Student: A phenylalanine on a target helix, beside an exposed strand edge, marks this site on a thioredoxin-dependent peroxiredoxin from Alphaproteobacteria.

The target sequence is: MLQNGDVFPSFIFGRAGGGEIHLPGDLAGGFGVILFHRGSWCPYCNAQLAEFARAADKFAEDGIRVVSVSTDDREKSEALVDKHKLGFPVGYSADARAVSAATGAFVNENPLALQATGFVIDPEGRIVTAVYSTRAIGRLMPADVLNFVRHFKSLAGN

The starting minibinder is: EFKLGDYIVRIEVEDEDGKKYIYYFEKTPEGIVVRDENGKIVEEAVKGKDGLGLFEIEEIIERIMLKLGKKKFKPAIIIEEKEQ

Predicted complex (target, then binder):
Amino acid sequence: MLQNGDVFPSFIFGRAGGGEIHLPGDLAGGFGVILFHRGSWCPYCNAQLAEFARAADKFAEDGIRVVSVSTDDREKSEALVDKHKLGFPVGYSADARAVSAATGAFVNENPLALQATGFVIDPEGRIVTAVYSTRAIGRLMPADVLNFVRHFKSLAGN
Amino acid sequence: EFKLGDYIVRIEVEDEDGKKYIYYFEKTPEGIVVRDENGKIVEEAVKGKDGLGLFEIEEIIERIMLKLGKKKFKPAIIIEEKEQ
């Protein structure tokens, strides 16, 4: 498992709508949220991602950018983006076992998918908080992200 | 807000020396308690509530670790379903 202060491991994913997502590098210079979601079939993932989309203005104020990735194929991931008008990158066709080995994210075996996992990272790519779930429901949400980032900034001072 | 009815929040904490601590946030009829890995209650977090935000959970862990004299530590939050 990754813990607070660890460097987030490097990944490259295909981006829904075209191009690539390079983690953590694409989020460098600001705070990042890296989500692994179970898939477009999961109602909890749909609700979570819609809430993150609605938080876009507050996140922009705090310098927070979001990426979410799953084992869904490109078509399903693009449909999810269209359904919720997600304004942040969505990665597709993640290798669940490779992501689990690198991050400690739990795996759902049937269907093969990542359980909901969330990370807040700082501008250098270091973990501010790591939230794992063994099953479907518990997950990082936008209000928690705002609280973690604002607290982290207050400790850094100025 | 995370509700603890069917779930346990397990926190793994590693201190500066690499020693690991495990804490569990659990619902009781009176509110939410924090137990160590031996089952001993080490904190009564919130009376009359059945849920906490994840940031609040990390704040409570910070308080527990400070009582142990630990100023540098690394938590991770694990959300688990209760055993049937």
């Amino acid at each position: 498992m990754l813990q607070n202060g660890d460097v987030f491991p490097s990944f490259i994913f295909g981006r829904a709508g075209g191009g690539e997502i390079h983690l953590p590098g694409d989020l460098a210079g600001g705070f990042g949220v890296i989500l692994f979601h179970r898939g477009s079939w999961c109602p909890y993932c749909n609700a979570q991602l819609a809430e993150f989309a609605r938080a876009a203005d507050k996140f922009a104020e705090d310098g927070i950018r979001v990426v979410s990735v799953s084992t869904d194929d490109r078509e399903k991931s693009e449909a999810l983006v269209d359904k919720h008008k997600l304004g942040f990158p969505v990665g597709y066709s993640a290798d669940a076992r490779a992501v689990s080995a690198a991050t400690g994210a739990f795996v759902n075996e049937n269907p093969l998918a990542l359980q909901a996992t969330g990370f807040v990272i700082d501008p250098e790519g270091r973990i501010v908080t790591a939230v794992y779930s063994t099953r479907a429901i518990g997950r990082l949400m936008p209000a928690d992200v705002l609280n973690f980032v604002r607290h982290f900034k207050s400790l850094a001072g100025n | 807000e995370f509700k603890l009815g069917d779930y346990i929040v397990r926190i793994e904490v590693e201190d500066e020396d690499g020693k690991k601590y495990i804490y569990y946030f659990e619902k009781t009829p009176e509110g939410i308690v924090v137990r160590d890995e031996n089952g001993k209650i080490v904190e009564e977090a919130v009376k009359g509530k059945d849920g906490l935000g994840l940031f609040e959970i990390e704040e409570i862990i910070e308080r527990i670790m400070l009582k142990l004299g630990k100023k540098k530590f690394k938590p991770a939050i694990i959300i688990e379903e209760k055993e049937q």

How do they meet?

Tutor: That residue is the target's Phe148, and the binder's helix rests against it. The binder's last strand pairs, backbone to backbone, with target Ala130, Tyr132 and Thr134. Every structure and effect here is computed from a prediction of the interface, with nothing measured in a lab.

Student: The first candidate mutates the binder with Phe2Thr/Phe55Tyr/Lys74Asn. Phe2 touches target Gly138, Phe55 lies against target Asn147, Phe148 and His151, and Lys74 contacts target Gln3 and Asp6. What happens?

Tutor: Computed binding goes down, so the start remains the incumbent, the best design so far. Tyr55 adds a hydrogen bond to target His151, but Thr2 makes no lasting contact and Asn74 lacks lysine's salt bridge to Asp6. The losses probably outweigh the gain.

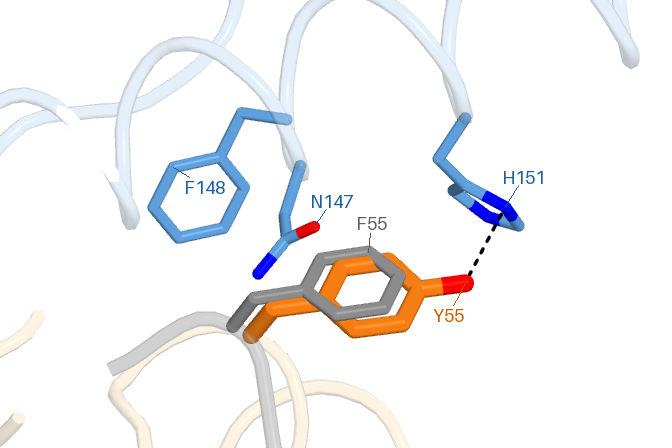
Phe55Tyr is shown with the old side chain gray, the new one orange, and target Asn147, Phe148 and His151 blue. Here and below, any dashes link polar atoms that lie close in one sampled model; the text follows the consensus of the predictions, so the two can differ.

Student: What about Leu54Phe/Glu62Gln/Ile79Arg? Leu54 meets target Val131, Asp144 and Phe148, and Glu62 has no steady partner. Ile79 touches target Val131 and Gly138 while pairing with Tyr132 and Thr134.

Tutor: This is predicted to be deleterious. The binder shifts, and although Phe54 also reaches target Ala130, Arg79 merely leans on Thr134, its backbone bonds gone. A long, charged side chain may fit poorly beside the target's nonpolar Val131.

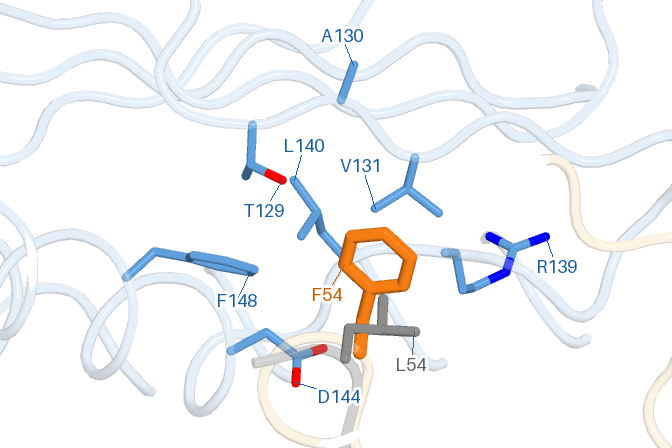
Leu54Phe is shown near target Ala130, Val131, Asp144 and Phe148.

Student: And Gly53Arg/Pro75Asn/Ala76Ile? Gly53 grazes target Asp144, Pro75 shares a backbone hydrogen bond with target Asn4, and Ala76 only brushes target Leu2, Gln3, Ala130 and Tyr132.

Tutor: The predicted effect is negative. Ile76 settles against target Met1, Leu2, Gln3 and Tyr132, and Asn75 bonds to Asn4. However, binder Glu58 loses its hydrogen bond to Asn4, and binder Lys74 its backbone bond to Gln3, so the new packing may disturb its neighbors.

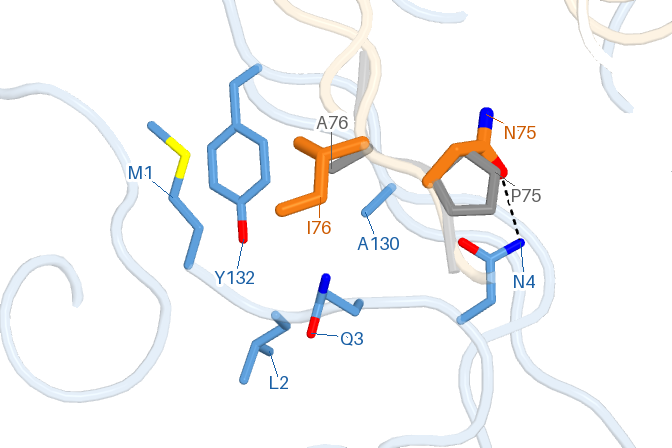
Pro75Asn/Ala76Ile appears beside target Met1, Leu2, Gln3, Asn4 and Tyr132.

Student: Phe55Glu/Ala76Lys/Glu81Arg changes the ring on the target helix, that lightly touching alanine, and a glutamate salt-bridged to target Arg135. How does it fare?

Tutor: It is expected to hurt badly, and the binder cannot be placed reliably. There are no new contacts to read, though Arg81 could repel Arg135, and the other new charges may be costly to bury.

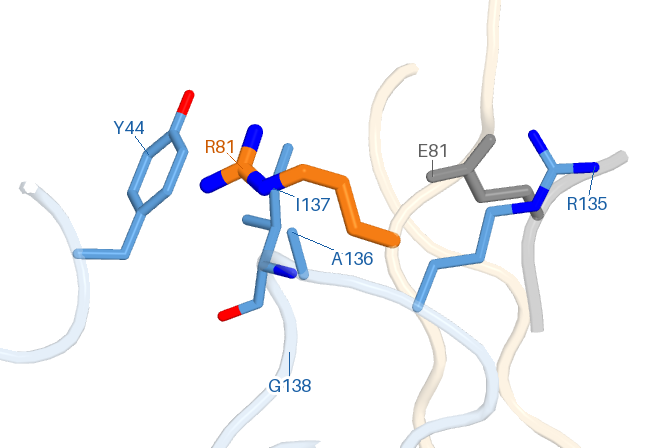
Glu81Arg, laid onto the incumbent's pose, is shown with target Arg135, Ala136 and Ile137.

Student: Leu54Pro/Phe55Ser/Glu62Asp stays within the binder's helix, where Leu54 and Phe55 both touch target Phe148 and Glu62 is outside the interface. What is the prediction?

Tutor: It is predicted to be neutral, and the incumbent stays. Pro54 keeps only target Asp144, while Ser55 touches Phe148 and His151. Binder Glu1 gains a backbone bond to Asp144 and binder Phe2 finds target Val131 and Arg139, which may offset the reduced helix packing and Glu81's lost salt bridge.

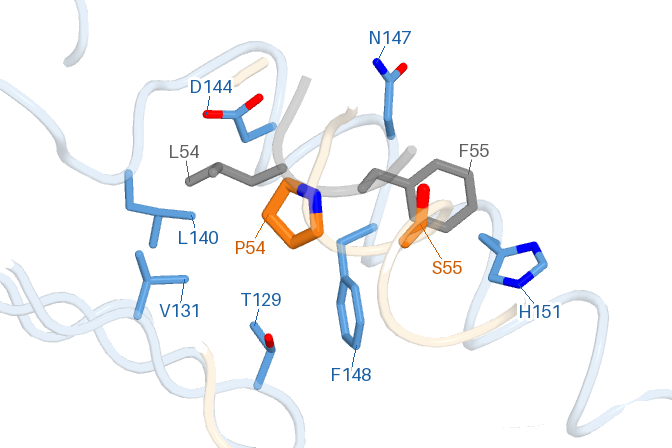
Leu54Pro/Phe55Ser is drawn with target Val131, Asp144, Phe148 and His151.

Student: How about Tyr7Ile/Glu58Ala/Ile77Lys? Tyr7 rests on target Ile137. Glu58 bonds to target Asn4 and Thr129 and touches Phe148. Ile77 pairs with target Ala130 and Tyr132 and covers Val131.

Tutor: Computed binding goes down sharply. Ile7 loses contact, Ala58 keeps only Phe148, and Lys77 turns toward target Met1 and Phe106. Binder Ile78 now pairs with Tyr132 and Thr134, suggesting that the strand slips out of register, perhaps to avoid burying lysine.

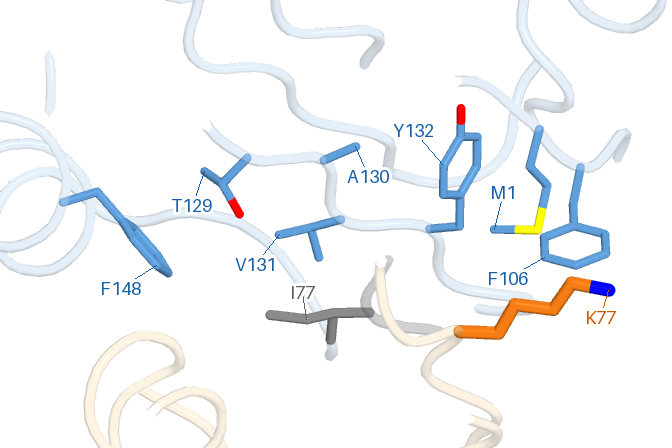
Ile77Lys is shown with target Met1, Phe106, Ala130, Val131 and Tyr132.

Student: Phe2Leu/Ile77Thr/Glu80Ala alters the contacts with target Gly138 and Val131, plus a glutamate that skims target Thr134. What follows?

Tutor: The predicted effect is strongly negative, with no dependable arrangement of the complex. Threonine suits strands but is less hydrophobic than isoleucine, which might matter over Val131. The mutations cannot be separated here.

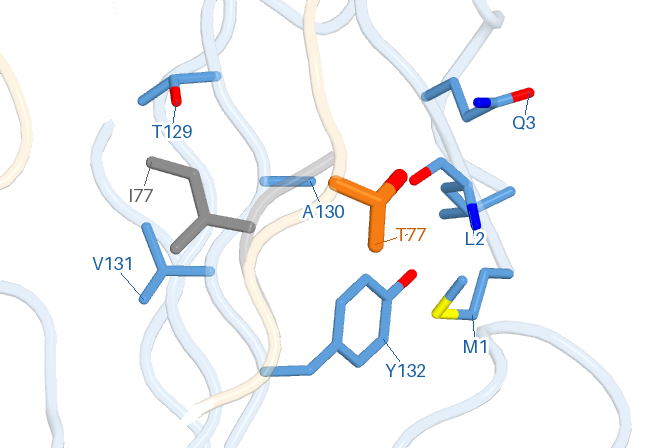
Ile77Thr, overlaid on the incumbent's pose, appears with target Ala130, Val131 and Tyr132.

Student: And Leu54Phe/Pro75Leu/Ile78Asn? Leu54 sits by target Phe148, Pro75 by target Asn4, and Ile78 against target Met1 and Phe106.

Tutor: This is predicted to be highly deleterious, and the binder's position is again uncertain. A polar asparagine plausibly makes a poor partner for methionine and phenylalanine, though the other mutations may contribute.

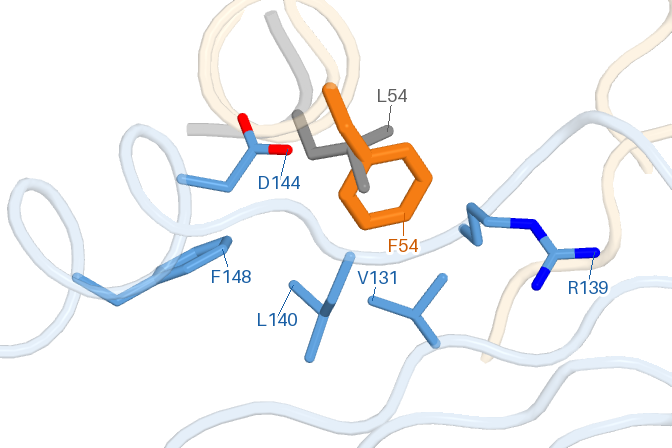
Leu54Phe is drawn with target Val131, Leu140, Asp144 and Phe148.

Student: What of Phe55Ile/Glu58His/Ala76Val? Phe55 and Glu58 share target Phe148, Glu58 also bonds to target Asn4 and Thr129, and Ala76 hardly reaches target Gln3 and Tyr132.

Tutor: It is expected to help greatly, and it becomes the incumbent. Ile55 keeps target Asn147, Phe148 and His151, His58 bonds to Thr129 and lies against Phe148, and Val76 nestles among target Met1, Gln3 and Tyr132. Binder Glu1 and Phe2 also engage target Asp144, with Phe2 reaching Val131. Valine may fill space that alanine leaves open, and histidine offers both a ring and a hydrogen bond, but the credit belongs to the set.

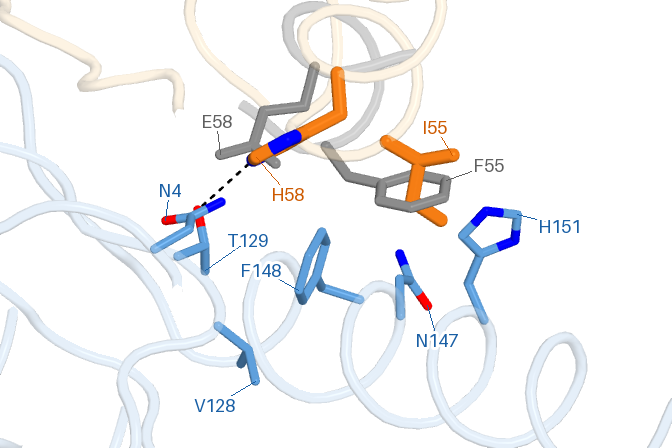
Phe55Ile/Glu58His is shown with target Thr129, Asn147, Phe148 and His151.

Student: On that incumbent, what does Val13Phe/Val42Ala/His58Glu do? Neither valine steadily touches the target, while His58 meets its Thr129 and Phe148.

Tutor: Computed binding goes down a long way. Glu58 keeps both partners, so its contacts don't explain the drop. Binder Phe2 loses target Asp144, and binder Glu14 loses a hydrogen bond to target Gln3. Histidine may suit Phe148 better, or replacing the valines may disturb the binder's fold.

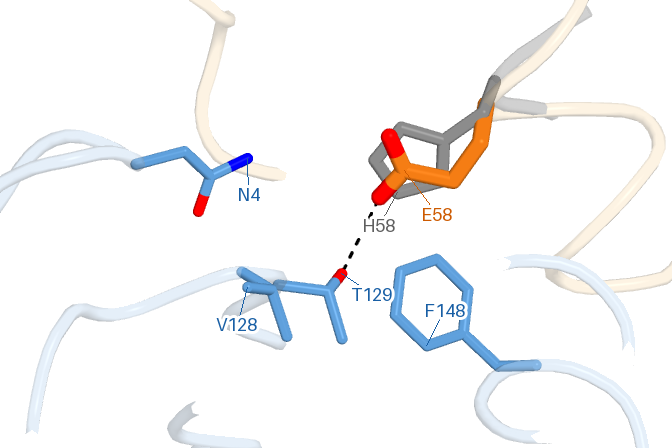
His58Glu appears beside target Asn4, Thr129 and Phe148.

Student: In Glu1Pro/Glu14Asn/Ile78Tyr, the old Glu1 bonds through its backbone to target Asp144, Glu14 bonds to target Gln3, and Ile78 touches target Met1 and Phe106. What is the result?

Tutor: It is expected to hurt considerably. Pro1 and Asn14 scarcely reach their partners, and while Tyr78 adds target Tyr132, binder Val76 loses Met1. Asparagine may be too short, proline too restrictive, or tyrosine too bulky.

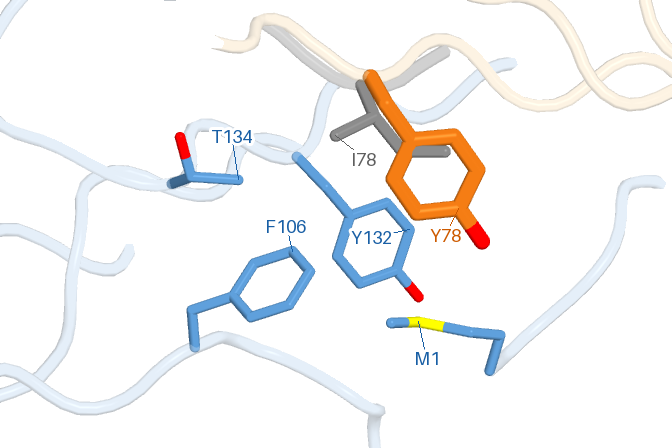
Ile78Tyr is shown among target Met1, Phe106, Tyr132 and Thr134.

Student: And Glu1His/Ile78Lys/Glu81Ile? Besides those contacts of Glu1 and Ile78, this involves Glu81, which now lies against target Arg135 and Ile137 and bonds to the backbone of Ala136 and Ile137.

Tutor: The predicted effect is large and negative. His1 keeps the backbone bond, but Lys78 loses target Phe106 and Ile81 only grazes target Thr134 and Ile137. An isoleucine side chain cannot accept hydrogen bonds, so this end of the strand probably loses an anchor.

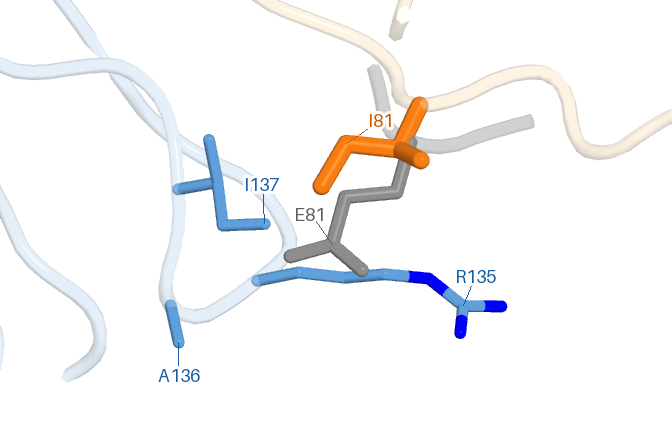
Glu81Ile is drawn beside target Arg135, Ala136 and Ile137.

Student: What about Phe2Val/Tyr7Ala/Val76Leu? Phe2 covers target Val131 and Asp144, Tyr7 target Ile137 and Gly138, and Val76 target Met1, Gln3 and Tyr132.

Tutor: That candidate is predicted to be strongly deleterious. Val2 has no stable contact, Ala7 keeps only Ile137, and Leu76 gives up Gln3. Removing the aromatic rings probably strips away useful packing, and leucine may fit the strand less well than valine.

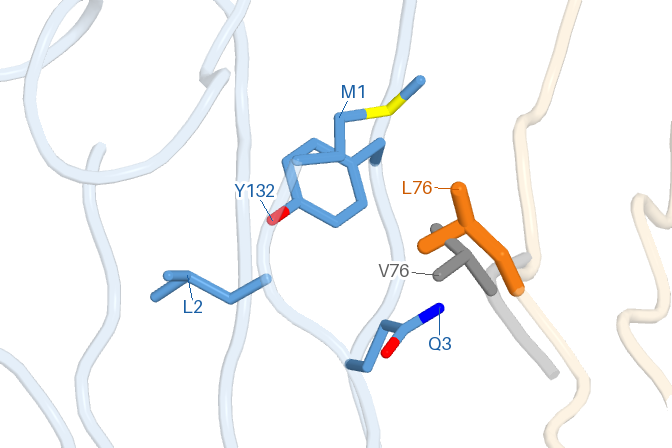
Val76Leu appears with target Met1, Leu2, Gln3 and Tyr132.

Student: Val33Leu/Asp50Glu/Val76Lys changes the same valine and two residues without steady target contacts. Which way does it go?

Tutor: Computed binding goes down. Lys76 retains target Tyr132 but loses Met1 and Gln3, and binder Ile77 comes off target Val131. As the only interface mutation, the lysine is the likeliest cause.

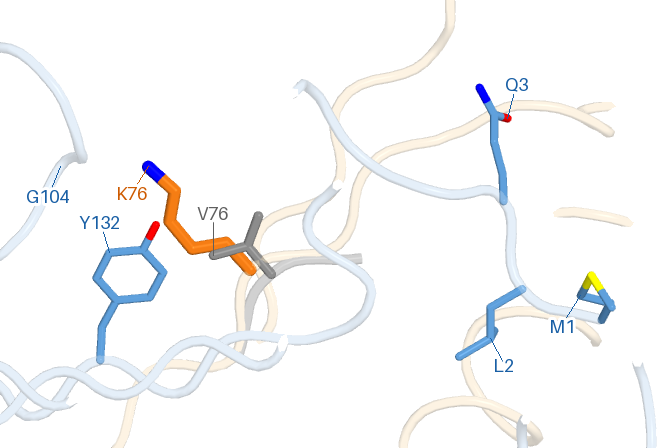
Val76Lys is shown with target Met1, Gln3, Gly104 and Tyr132.

Student: How does Ile55Ser/His58Ser/Pro75Thr fare? Ile55 touches target Asn147, Phe148 and His151, His58 meets Thr129 and Phe148, and Pro75 now only brushes target Asn4.

Tutor: It is expected to hurt. Both serines touch Phe148, Ser55 bonds to Asn147, and Thr75 makes only faint contact. The links to His151 and Thr129 disappear, as do those from binder Glu1 and Phe2 to target Asp144. Since Ser55 also occurs in the neutral candidate, shrinking both helix residues together may be the trouble.

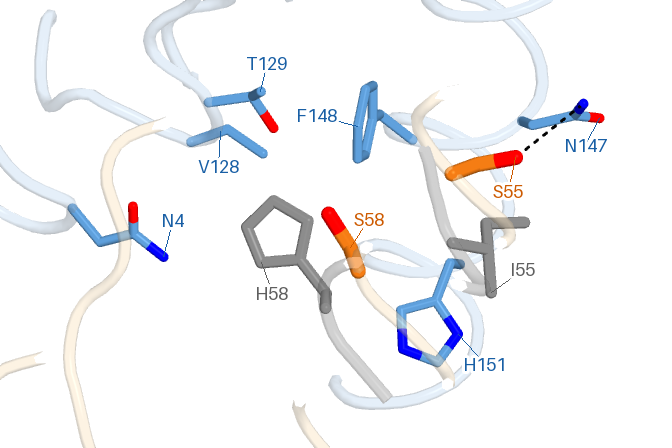
Ile55Ser/His58Ser is drawn with target Thr129, Asn147, Phe148 and His151.

Student: And Gly51Ser/Glu56Gln/Pro75Ser? Gly51 and Glu56 have no regular target partners, and Pro75 has that light touch on target Asn4.

Tutor: The predicted effect is positive, making this the incumbent. Ser75 makes a backbone hydrogen bond to Asn4, while Ser51 and Gln56 stay outside the interface. Along the binder's strand, Lys74 gains a salt bridge to target Asp6, Ile77 pairs with target Ala130, and Glu80 meets target Thr134. Serine may let the strand settle, although other replacements for Pro75 occur in losing candidates and the accompanying mutations could matter.

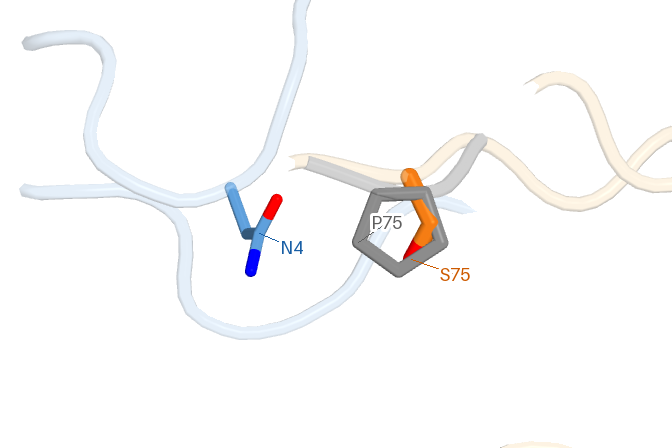
Pro75Ser is shown next to target Asn4.

Student: From there, what does Ile78Leu/Glu80Leu/Glu81Met do? Ile78 touches target Met1 and Phe106, Glu80 rests on target Thr134, and Glu81 bonds to the target backbone at Ala136 and Ile137.

Tutor: It is predicted to be deleterious. Leu78 adds target Tyr132 and Thr134, but Leu80 hardly reaches Thr134, and Met81 lies against target Arg135 and Ile137 without the hydrogen bonds. Extra packing apparently fails to replace that polar anchor.

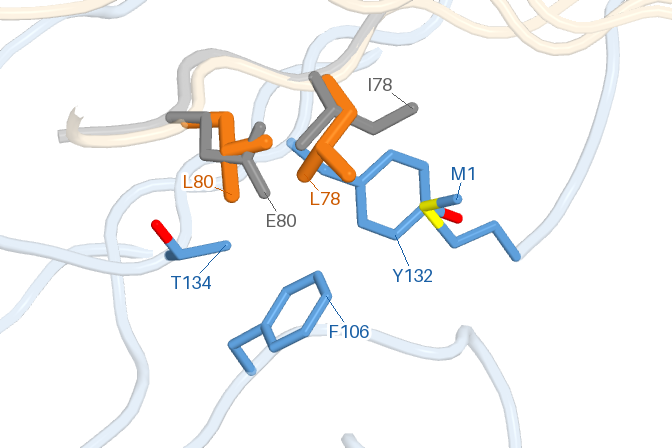
Ile78Leu/Glu80Leu appears with target Met1, Phe106, Tyr132 and Thr134.

Student: Which design is best overall?

Tutor: The one carrying Phe55Ile/Glu58His/Ala76Val and Gly51Ser/Glu56Gln/Pro75Ser. Its computed binding is far better than the start's, and its interface is confidently predicted.

Its sequence is: EFKLGDYIVRIEVEDEDGKKYIYYFEKTPEGIVVRDENGKIVEEAVKGKDSLGLIQIHEIIERIMLKLGKKKFKSVIIIEEKEQ

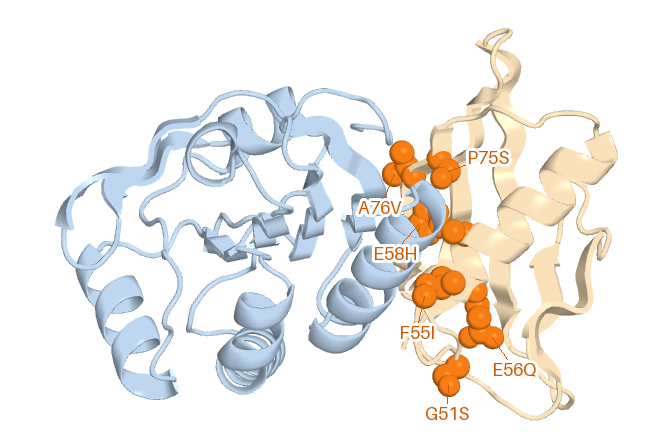
The whole final complex is shown with the target pale blue, the binder pale orange, and side chains that differ from the start as orange spheres.

Student: So what does this target want from a binder?

Tutor: The mutations come in groups, so each preference is an inference. The predictions favor a strand paired with target Ala130, Tyr132 and Thr134 and built from branched, nonpolar residues. Binder Ile77 and Ile79 cover target Val131 on one face. On the other, binder Val76 and Ile78 share target Met1 and reach Tyr132 and Phe106 respectively. Polar contacts hold the ends: binder Lys74 and Ser75 meet target Asp6 and Asn4, and binder Glu81 bonds to the target backbone at Ala136 and Ile137.

Around target Phe148, they favor binder Leu54, Ile55 and His58, though positions 54 and 55 show some tolerance. They also favor keeping the binder's aromatic Phe2 and Tyr7. They disfavor charged or polar side chains at binder positions 76 to 79, anything larger than valine at 76, and replacing Glu81 with a nonpolar or positive residue.